The starting design was an antibody Fv modelled against a flavin reductase from Micromonospora, on a largely helical surface.

Target sequence: MWTCDACGRDWPCPATRATPTDAARRATLIPEFSRITRRAIRDLRGRPGGPDPIAIVRRFLWFLPLTDEEARAVALRLR

Starting design: VH: EVQLQESGPSLVKPSQTLSLTCSVTGDSITSNYWSWIRKFPGNKLEYMGYIDSDGSAVYHPSLKSRISITRDTSKNQYYLQLNSVTTEDTATYYCASGDGRVWGAGTTVTVSS VL: DIVLTQSPATLSVTPGDSVSLSCRASQSDVVIVHWYQQKSHESPRLLIKYDTVRASGIPSRFSGSGSGTDFTLSINSVETEDFGMYFCQQILQWPSTFGGGTKLEIK

Computed backbone of the complex, before any changes:
Amino acid sequence: MWTCDACGRDWPCPATRATPTDAARRATLIPEFSRITRRAIRDLRGRPGGPDPIAIVRRFLWFLPLTDEEARAVALRLR
Amino acid sequence: EVQLQESGPSLVKPSQTLSLTCSVTGDSITSNYWSWIRKFPGNKLEYMGYIDSDGSAVYHPSLKSRISITRDTSKNQYYLQLNSVTTEDTATYYCASGDGRVWGAGTTVTVSS
Amino acid sequence: DIVLTQSPATLSVTPGDSVSLSCRASQSDVVIVHWYQQKSHESPRLLIKYDTVRASGIPSRFSGSGSGTDFTLSINSVETEDFGMYFCQQILQWPSTFGGGTKLEIK
């Protein structure tokens, strides 16, 4: 399920996204959230009015400074 | 335009510490993350680690016990220290922007008696 | 660590040929690659980001693709300036790792 149990917003919620990401945390987060992004693309893309793949990448890999073209390439790779 | 330049000794004796400097111009080292990468004889590349915008660093697990990456924001420089070197640390050492877009010219370091 | 295996080790071609360079990852986990060119006595030059995105200033004859654990750099109509070493790098798993390289040389 892609909602935050604590606040009811789409996960990751603003509180999660505000968690500090130092270098050590970022190295751990990238592989973990790449796998999460793949699952989210599979779960969300088949619905009418669902988010485009760029939006999914930006939601779940929020800590990466990706251009739109780069985010699309990541989304295509991860689907 | 961002430019990176490595400096340091070209010869280091076994068991000593290898120390290199990367001087960055055209960008602040606090606005990006910055890498050290080395190329061994035989064209093998190794990503040694990086320092992030907040000054925290992450290291290749095989180097973690003997590597340090630090910075001096007032000089816009970041540094590599590699302790207890052996001849297997002989390589060309590059500093690079974290995204791989800009690389220094590289500096060849030989570890030899 | 993710091992990237590049093949062939050496590829001999005539200018004007079209070629494909292979990079294969040791695991099917989440992997995406960058591609670099390195000519003799030069630093690596970023060619392709995130499997498919050409870096700024890279000619359109360079293109990239990936499927599963297989990644390909394609060069349509090789030019004399294209000879040199080519490396892939995976960036989604820590530590980031490089392939062993493919040498593109004149036949």

Binding effects in this account were inferred by computation, and neither structures nor outcomes were observed experimentally. Antibody residues are marked VH or VL and numbered sequentially along each chain; unmarked residues belong to the target.

On one side, VH Tyr50, Asp52, Ser56 and Val58 surrounded Ala23, with VH Asp52 also forming a salt bridge to Arg26. On the other, VL Val30 lay against Ser34, Arg35 and Leu78, while VL Ile32 and Tyr50 met Val74. Salt bridges joined VL Asp29 to Arg35, VL Lys49 to Glu70 and VL Asp51 to Arg77. Each mutant was compared with the parent sequence, meaning the best design up to that point.

## Mutant 1: VL 32 and 53

When introduced together, VL I32W and VL V53R were predicted to impair binding severely. VL Ile32 had rested against Val74 and Arg77, and VL Val53 against Glu69 and Glu70. The mutant could not be placed reliably. Arginine might suit those glutamates, so crowding by tryptophan was a plausible, though unproven, cause.

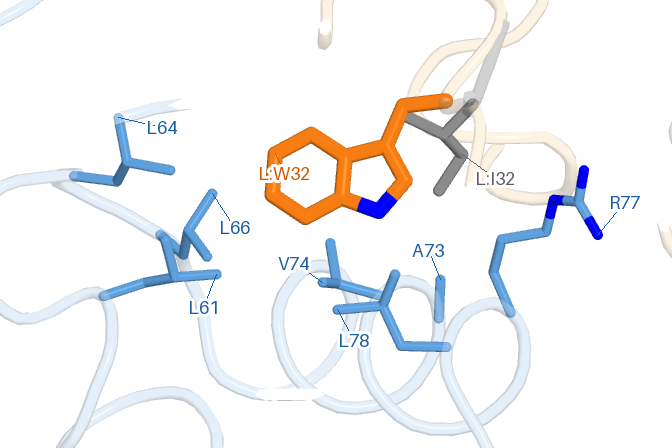
VL I32W overlaid on the parent's pose near Val74 and Arg77, with the old side chain gray, the new one orange and target residues blue. Here and below, any dashes link polar atoms that lie close in one sampled model; the discussion ignores those that don't recur across predictions.

## Mutant 2: VH 57 and VL 50

Once VH A57T and VL Y50W were made, the modelled interaction was strengthened. Tryptophan covered Leu66, Glu70 and Val74 as tyrosine had, and neighboring VL Lys49 added packing against Glu70. VH Thr57 grazed Ala23 and Ala24, where alanine had brushed only Ala23. Either larger side chain might have improved the fit, and both were carried forward.

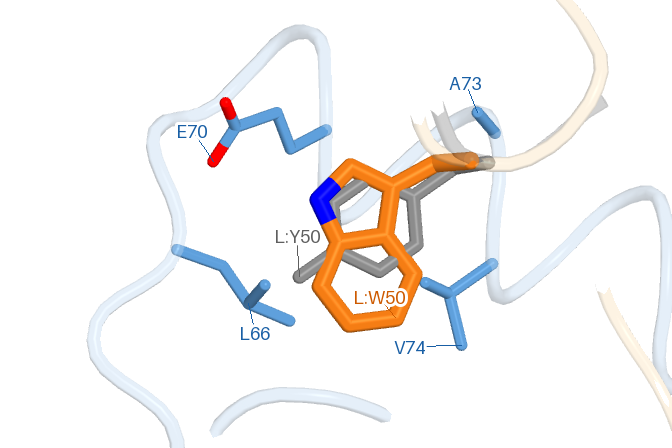
VL Y50W beside Leu66, Glu70 and Val74.

## Mutant 3: VL 32 and 52

VL I32V with VL T52L rendered the binder less potent in the prediction. Valine, one carbon shorter, kept Arg77 but lost Val74. Leucine leaned more firmly on Ala73 than threonine had, and VL Asp29 gained contacts with Arg35 and Arg38. Losing the hydrophobic contact may have outweighed these gains.

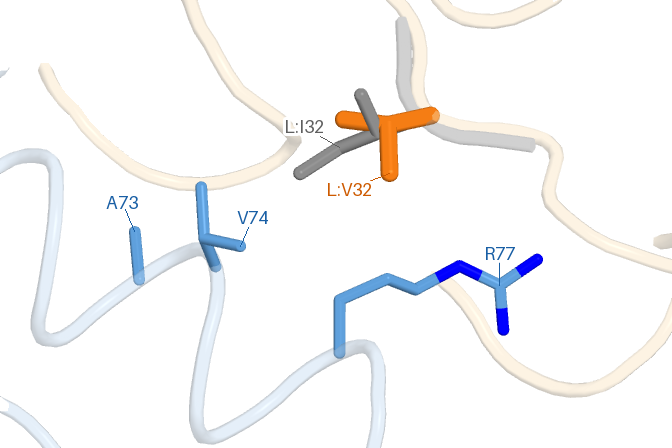
VL I32V with Ala73, Val74 and Arg77.

## Mutant 4: VL 31

VL V31I was computed to be roughly neutral for binding. This position hydrogen-bonded to Arg77 through its backbone, which isoleucine did equally, probably explaining the tolerance. Contacts from VL Val53 to Glu70 and VL Trp94 to Ala27 lapsed, and the parent sequence was retained.

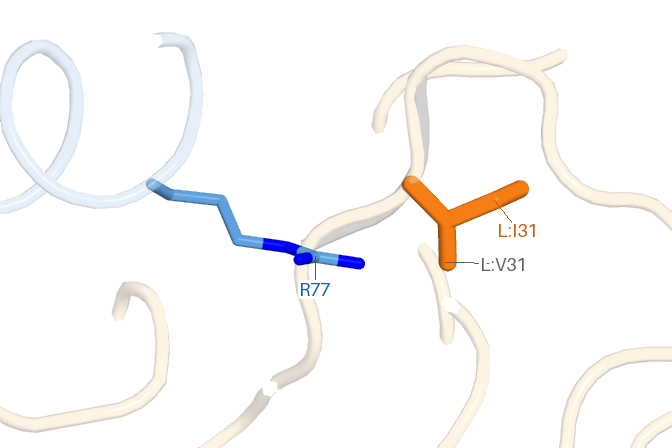
VL V31I next to Arg77.

## Mutant 5: VL 49 and 50

Introducing VL K49Y and VL W50L greatly impaired predicted binding, leaving no dependable model of the complex. Tyrosine removed the positive charge that had paired with Glu70, and leucine removed the aromatic face over Leu66 and Val74. Either loss could have been responsible.

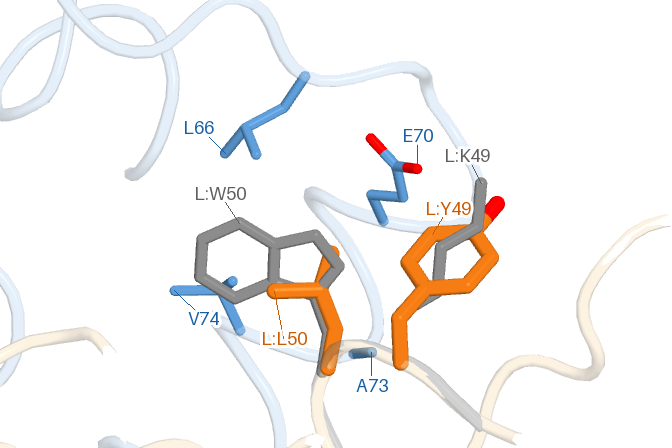
VL K49Y and W50L superimposed on the parent's pose near Leu66, Glu70 and Val74.

## Mutant 6: VH 54 and VL 32

Once VH D54K and VL I32L were made, the predicted interaction was badly undermined. Leucine still reached Val74 and Arg77, while lysine gave up the aspartate's faint contact with Thr21 and Asp22. Nearby, VH Asp52 lost its salt bridge to Arg26, and hydrogen bonds to the Ala23 backbone shifted from VH Ser56 to VH Tyr50 and Asp52. VL Val30 also lost Pro31. The added positive charge may have unsettled the VH loop, although leucine's different branching could have contributed.

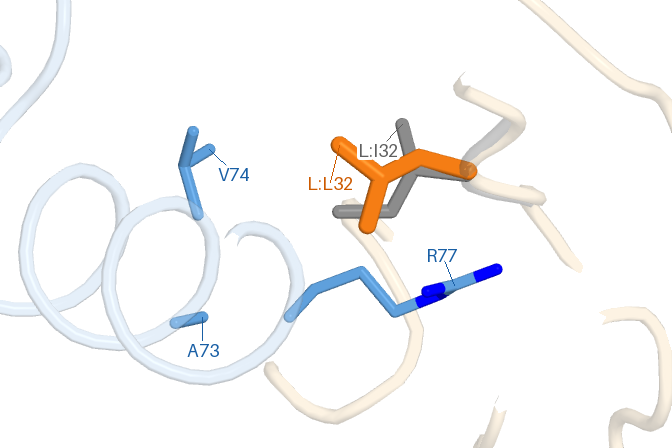
VL I32L facing Ala73, Val74 and Arg77.

## Mutant 7: VH 54 and VL 32

VH D54R with VL I32H made the binder far less potent by computation, and its position on the target became uncertain. This again put a positive charge in the loop near Arg26, while a polar ring replaced the aliphatic side chain against Val74. Both were plausible liabilities.

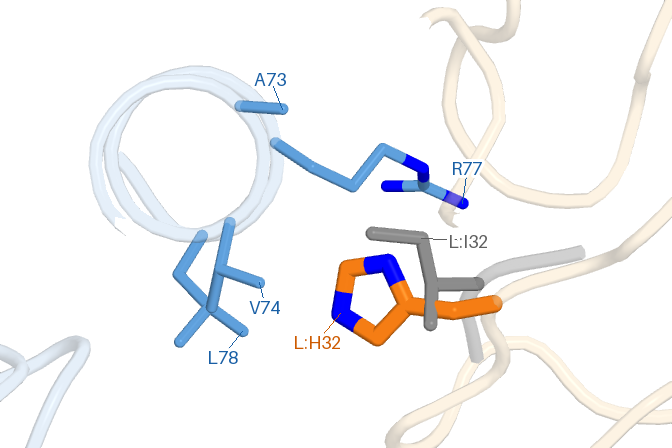
VL I32H among Val74, Arg77 and Leu78.

## Mutant 8: VH 54 and VL 30

VH D54P plus VL V30I was unfavorable for predicted binding. Isoleucine kept Ser34, Arg35 and Leu78 but exchanged Pro31 for Arg38. Proline made no lasting contact, and the hydrogen bond to Ala23 passed from VH Ser56 to VH Asp52. A constrained loop or a poorer fit of the larger side chain could have accounted for the decline.

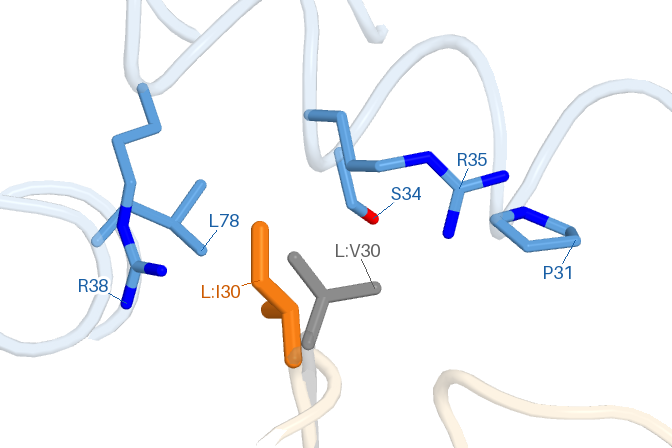
VL V30I amid Pro31, Ser34, Arg35, Arg38 and Leu78.

## Mutant 9: VL 50 and 93

When introduced together, VL W50Y and VL Q93Y sharply impaired modelled binding, and no trustworthy arrangement emerged. Tyrosine at VL 50 had already covered Leu66, Glu70 and Val74 in the starting design. Suspicion therefore fell more on VL 93, where a bulky ring replaced a glutamine that had only skimmed Pro31 and Arg35.

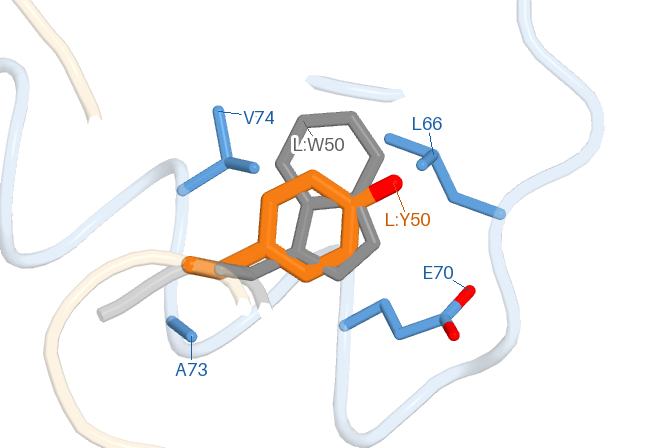
VL W50Y near Leu66, Glu70 and Val74.

## Mutant 10: VH 50 and VL 92

With VH Y50R and VL L92E in place, the computed interaction was greatly weakened and the binding geometry was unresolved. VH Tyr50 had lain against Ala23, and VL Leu92 against Ile30. Both edits put charges opposite nonpolar partners, where shedding water would probably be costly.

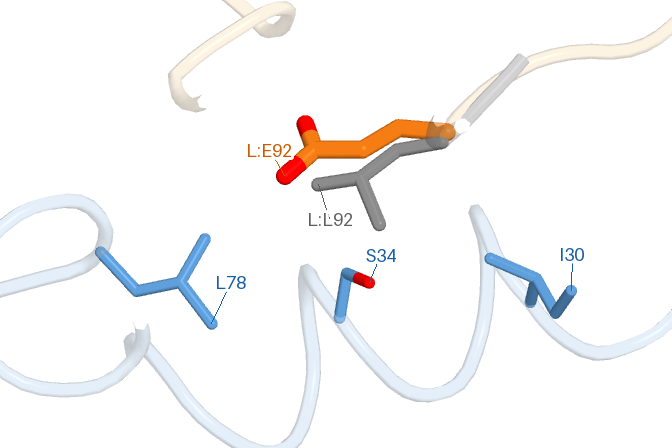
VL L92E laid over the parent's pose near Ile30, Ser34 and Leu78.

## Mutant 11: VL 30

VL V30Q alone rendered the binder much less potent in the prediction, with no reliable placement. Valine had nestled among Pro31, Ser34, Arg35 and Leu78. The failure of a longer, polar side chain suggested that this site preferred a compact hydrophobic one.

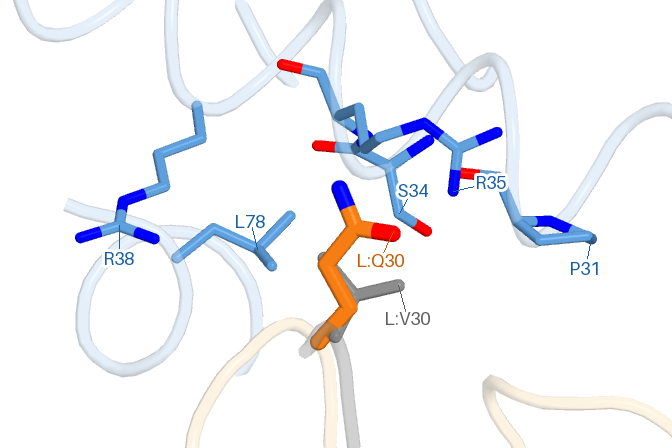
VL V30Q surrounded by Pro31, Ser34, Arg35 and Leu78.

## Mutant 12: VH 56 and 58

VH S56L with VH V58L was predicted to be unfavorable for binding. VH Leu56 still touched Asp22 but lacked serine's hydrogen bond to the Ala23 backbone. VH Leu58 kept Ala23 and traded Ala27 for Ala24. The extra bulk may have fitted poorly here, and a new salt bridge from VL Asp29 to Arg38 did not compensate.

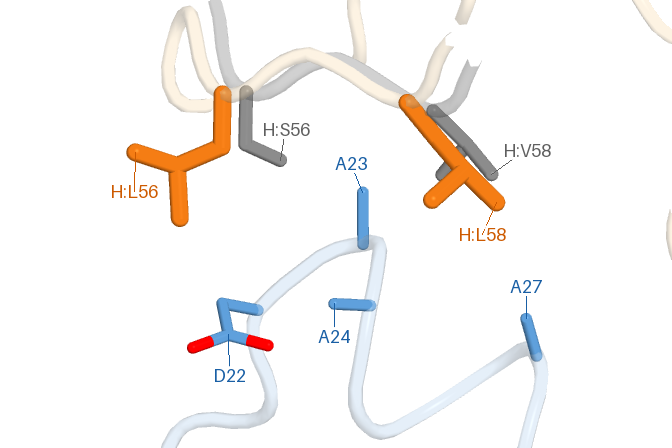
VH S56L and V58L along Asp22, Ala23, Ala24 and Ala27.

## Mutant 13: VL 30 and 52

Introducing VL V30D and VL T52N was expected to impair binding heavily, and no credible complex was obtained. Although Arg35 was nearby, aspartate removed the nonpolar surface that valine had offered Pro31 and Leu78, echoing the glutamine result. Asparagine replaced a threonine only lightly touching Ala73, and its share was unknown.

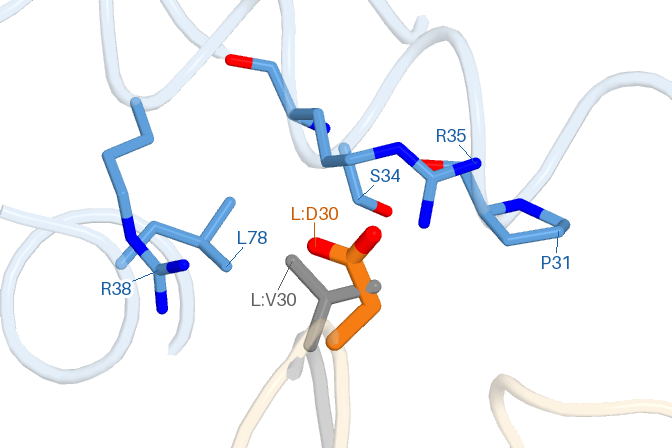
VL V30D overlaid on the parent's pose near Pro31, Arg35 and Leu78.

## Mutant 14: VH 33 and VL 50

Once VH Y33D and VL W50Y were made, the predicted interaction was strengthened. VH Tyr33 had made no consistent contact, whereas aspartate formed a salt bridge with Arg26. VL Tyr50 covered the same residues as tryptophan. VL Lys49 lost its extra packing on Glu70, and VH Asp52 took over the Ala23 hydrogen bond from VH Ser56. The new charge pair was the likeliest benefit, though it was not tested alone. Both edits entered the parent sequence.

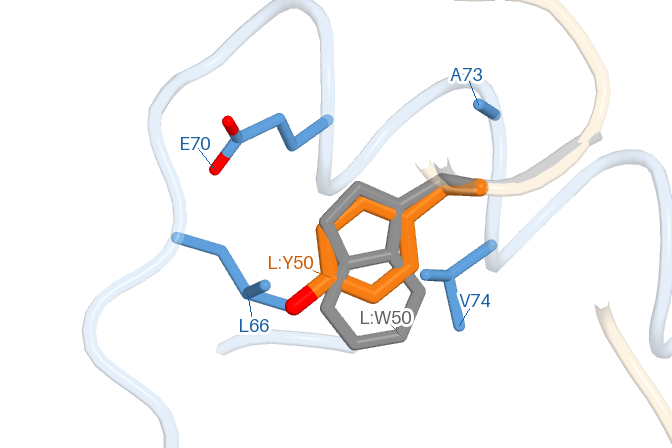
VL W50Y against Leu66, Glu70 and Val74.

## Mutant 15: VH 54

VH D54N rendered the binder more potent in the prediction and was carried forward. Neither side chain held a persistent contact with the target, and VH Val58 lost Ala27, so the contacts did not explain the gain. Unlike lysine, arginine or proline, asparagine removed the negative charge while keeping nearly the same shape, which may have suited the loop.

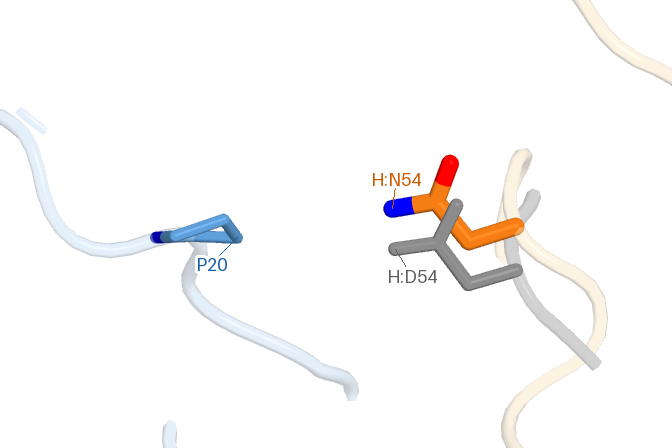
VH D54N with Pro20.

## Mutant 16: VH 52 and VL 52

VH D52E with VL T52I was strongly unfavorable for computed binding. Glutamate formed a salt bridge to Arg26 but lost aspartate's hydrogen bond to the Ala23 backbone, while VL Ile52 pressed against Ala73. VH Ser56 gained contact with Ala23, but VH Tyr50 lost Ala23 and VH Val58 lost Ala24. The longer acid may have displaced the loop, although the VL edit could also have hurt.

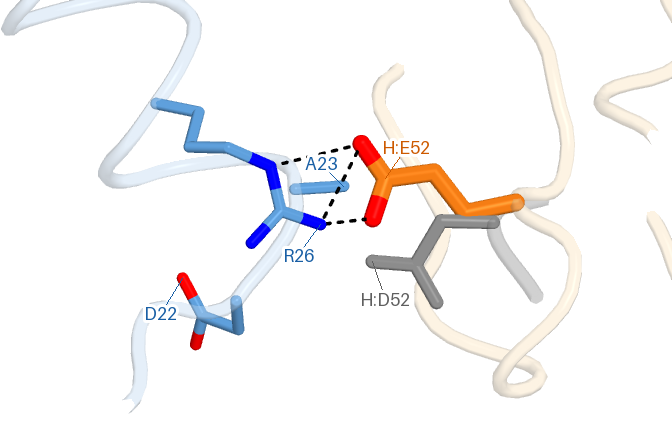
VH D52E near Asp22, Ala23 and Arg26.

## What the predictions favored

The best design was mutant 15, predicted to bind far better than the start, with a confidently modelled interface. It carried VH Y33D, D54N and A57T, while VL had returned to its original sequence.

Final design: VH: EVQLQESGPSLVKPSQTLSLTCSVTGDSITSNDWSWIRKFPGNKLEYMGYIDSNGSTVYHPSLKSRISITRDTSKNQYYLQLNSVTTEDTATYYCASGDGRVWGAGTTVTVSS VL: DIVLTQSPATLSVTPGDSVSLSCRASQSDVVIVHWYQQKSHESPRLLIKYDTVRASGIPSRFSGSGSGTDFTLSINSVETEDFGMYFCQQILQWPSTFGGGTKLEIK

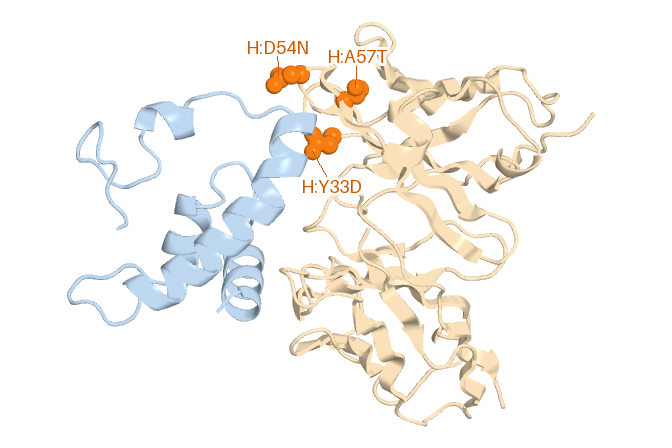
The final complex, with the target pale blue, the binder pale orange and side chains differing from the start as orange spheres.

On the VH side, the predictions favored aspartate at VH 33 to meet Arg26, a short aspartate at VH 52 to hydrogen-bond with Ala23, and neutral asparagine at VH 54. VH Tyr50, Ser56 and Val58 completed the fit around Asp22, Ala23 and Ala24.

On the VL side, they favored compact valine at VL 30, isoleucine at VL 32 and an aromatic ring at VL 50, covering Pro31, Leu78, Val74 and Leu66, with VL Leu92 against Ile30. VL Asp29, Lys49 and Asp51 supplied complementary charges for Arg35, Glu70 and Arg77.

The clearest thing to avoid was a polar side chain at VL 30. With less certainty, because those edits came in pairs, the predictions also disfavored replacing VL Ile32 or Thr52, placing charges against nonpolar patches, putting positive charge or proline at VH 54, and enlarging the side chains around Ala23 at VH 52, 56 and 58.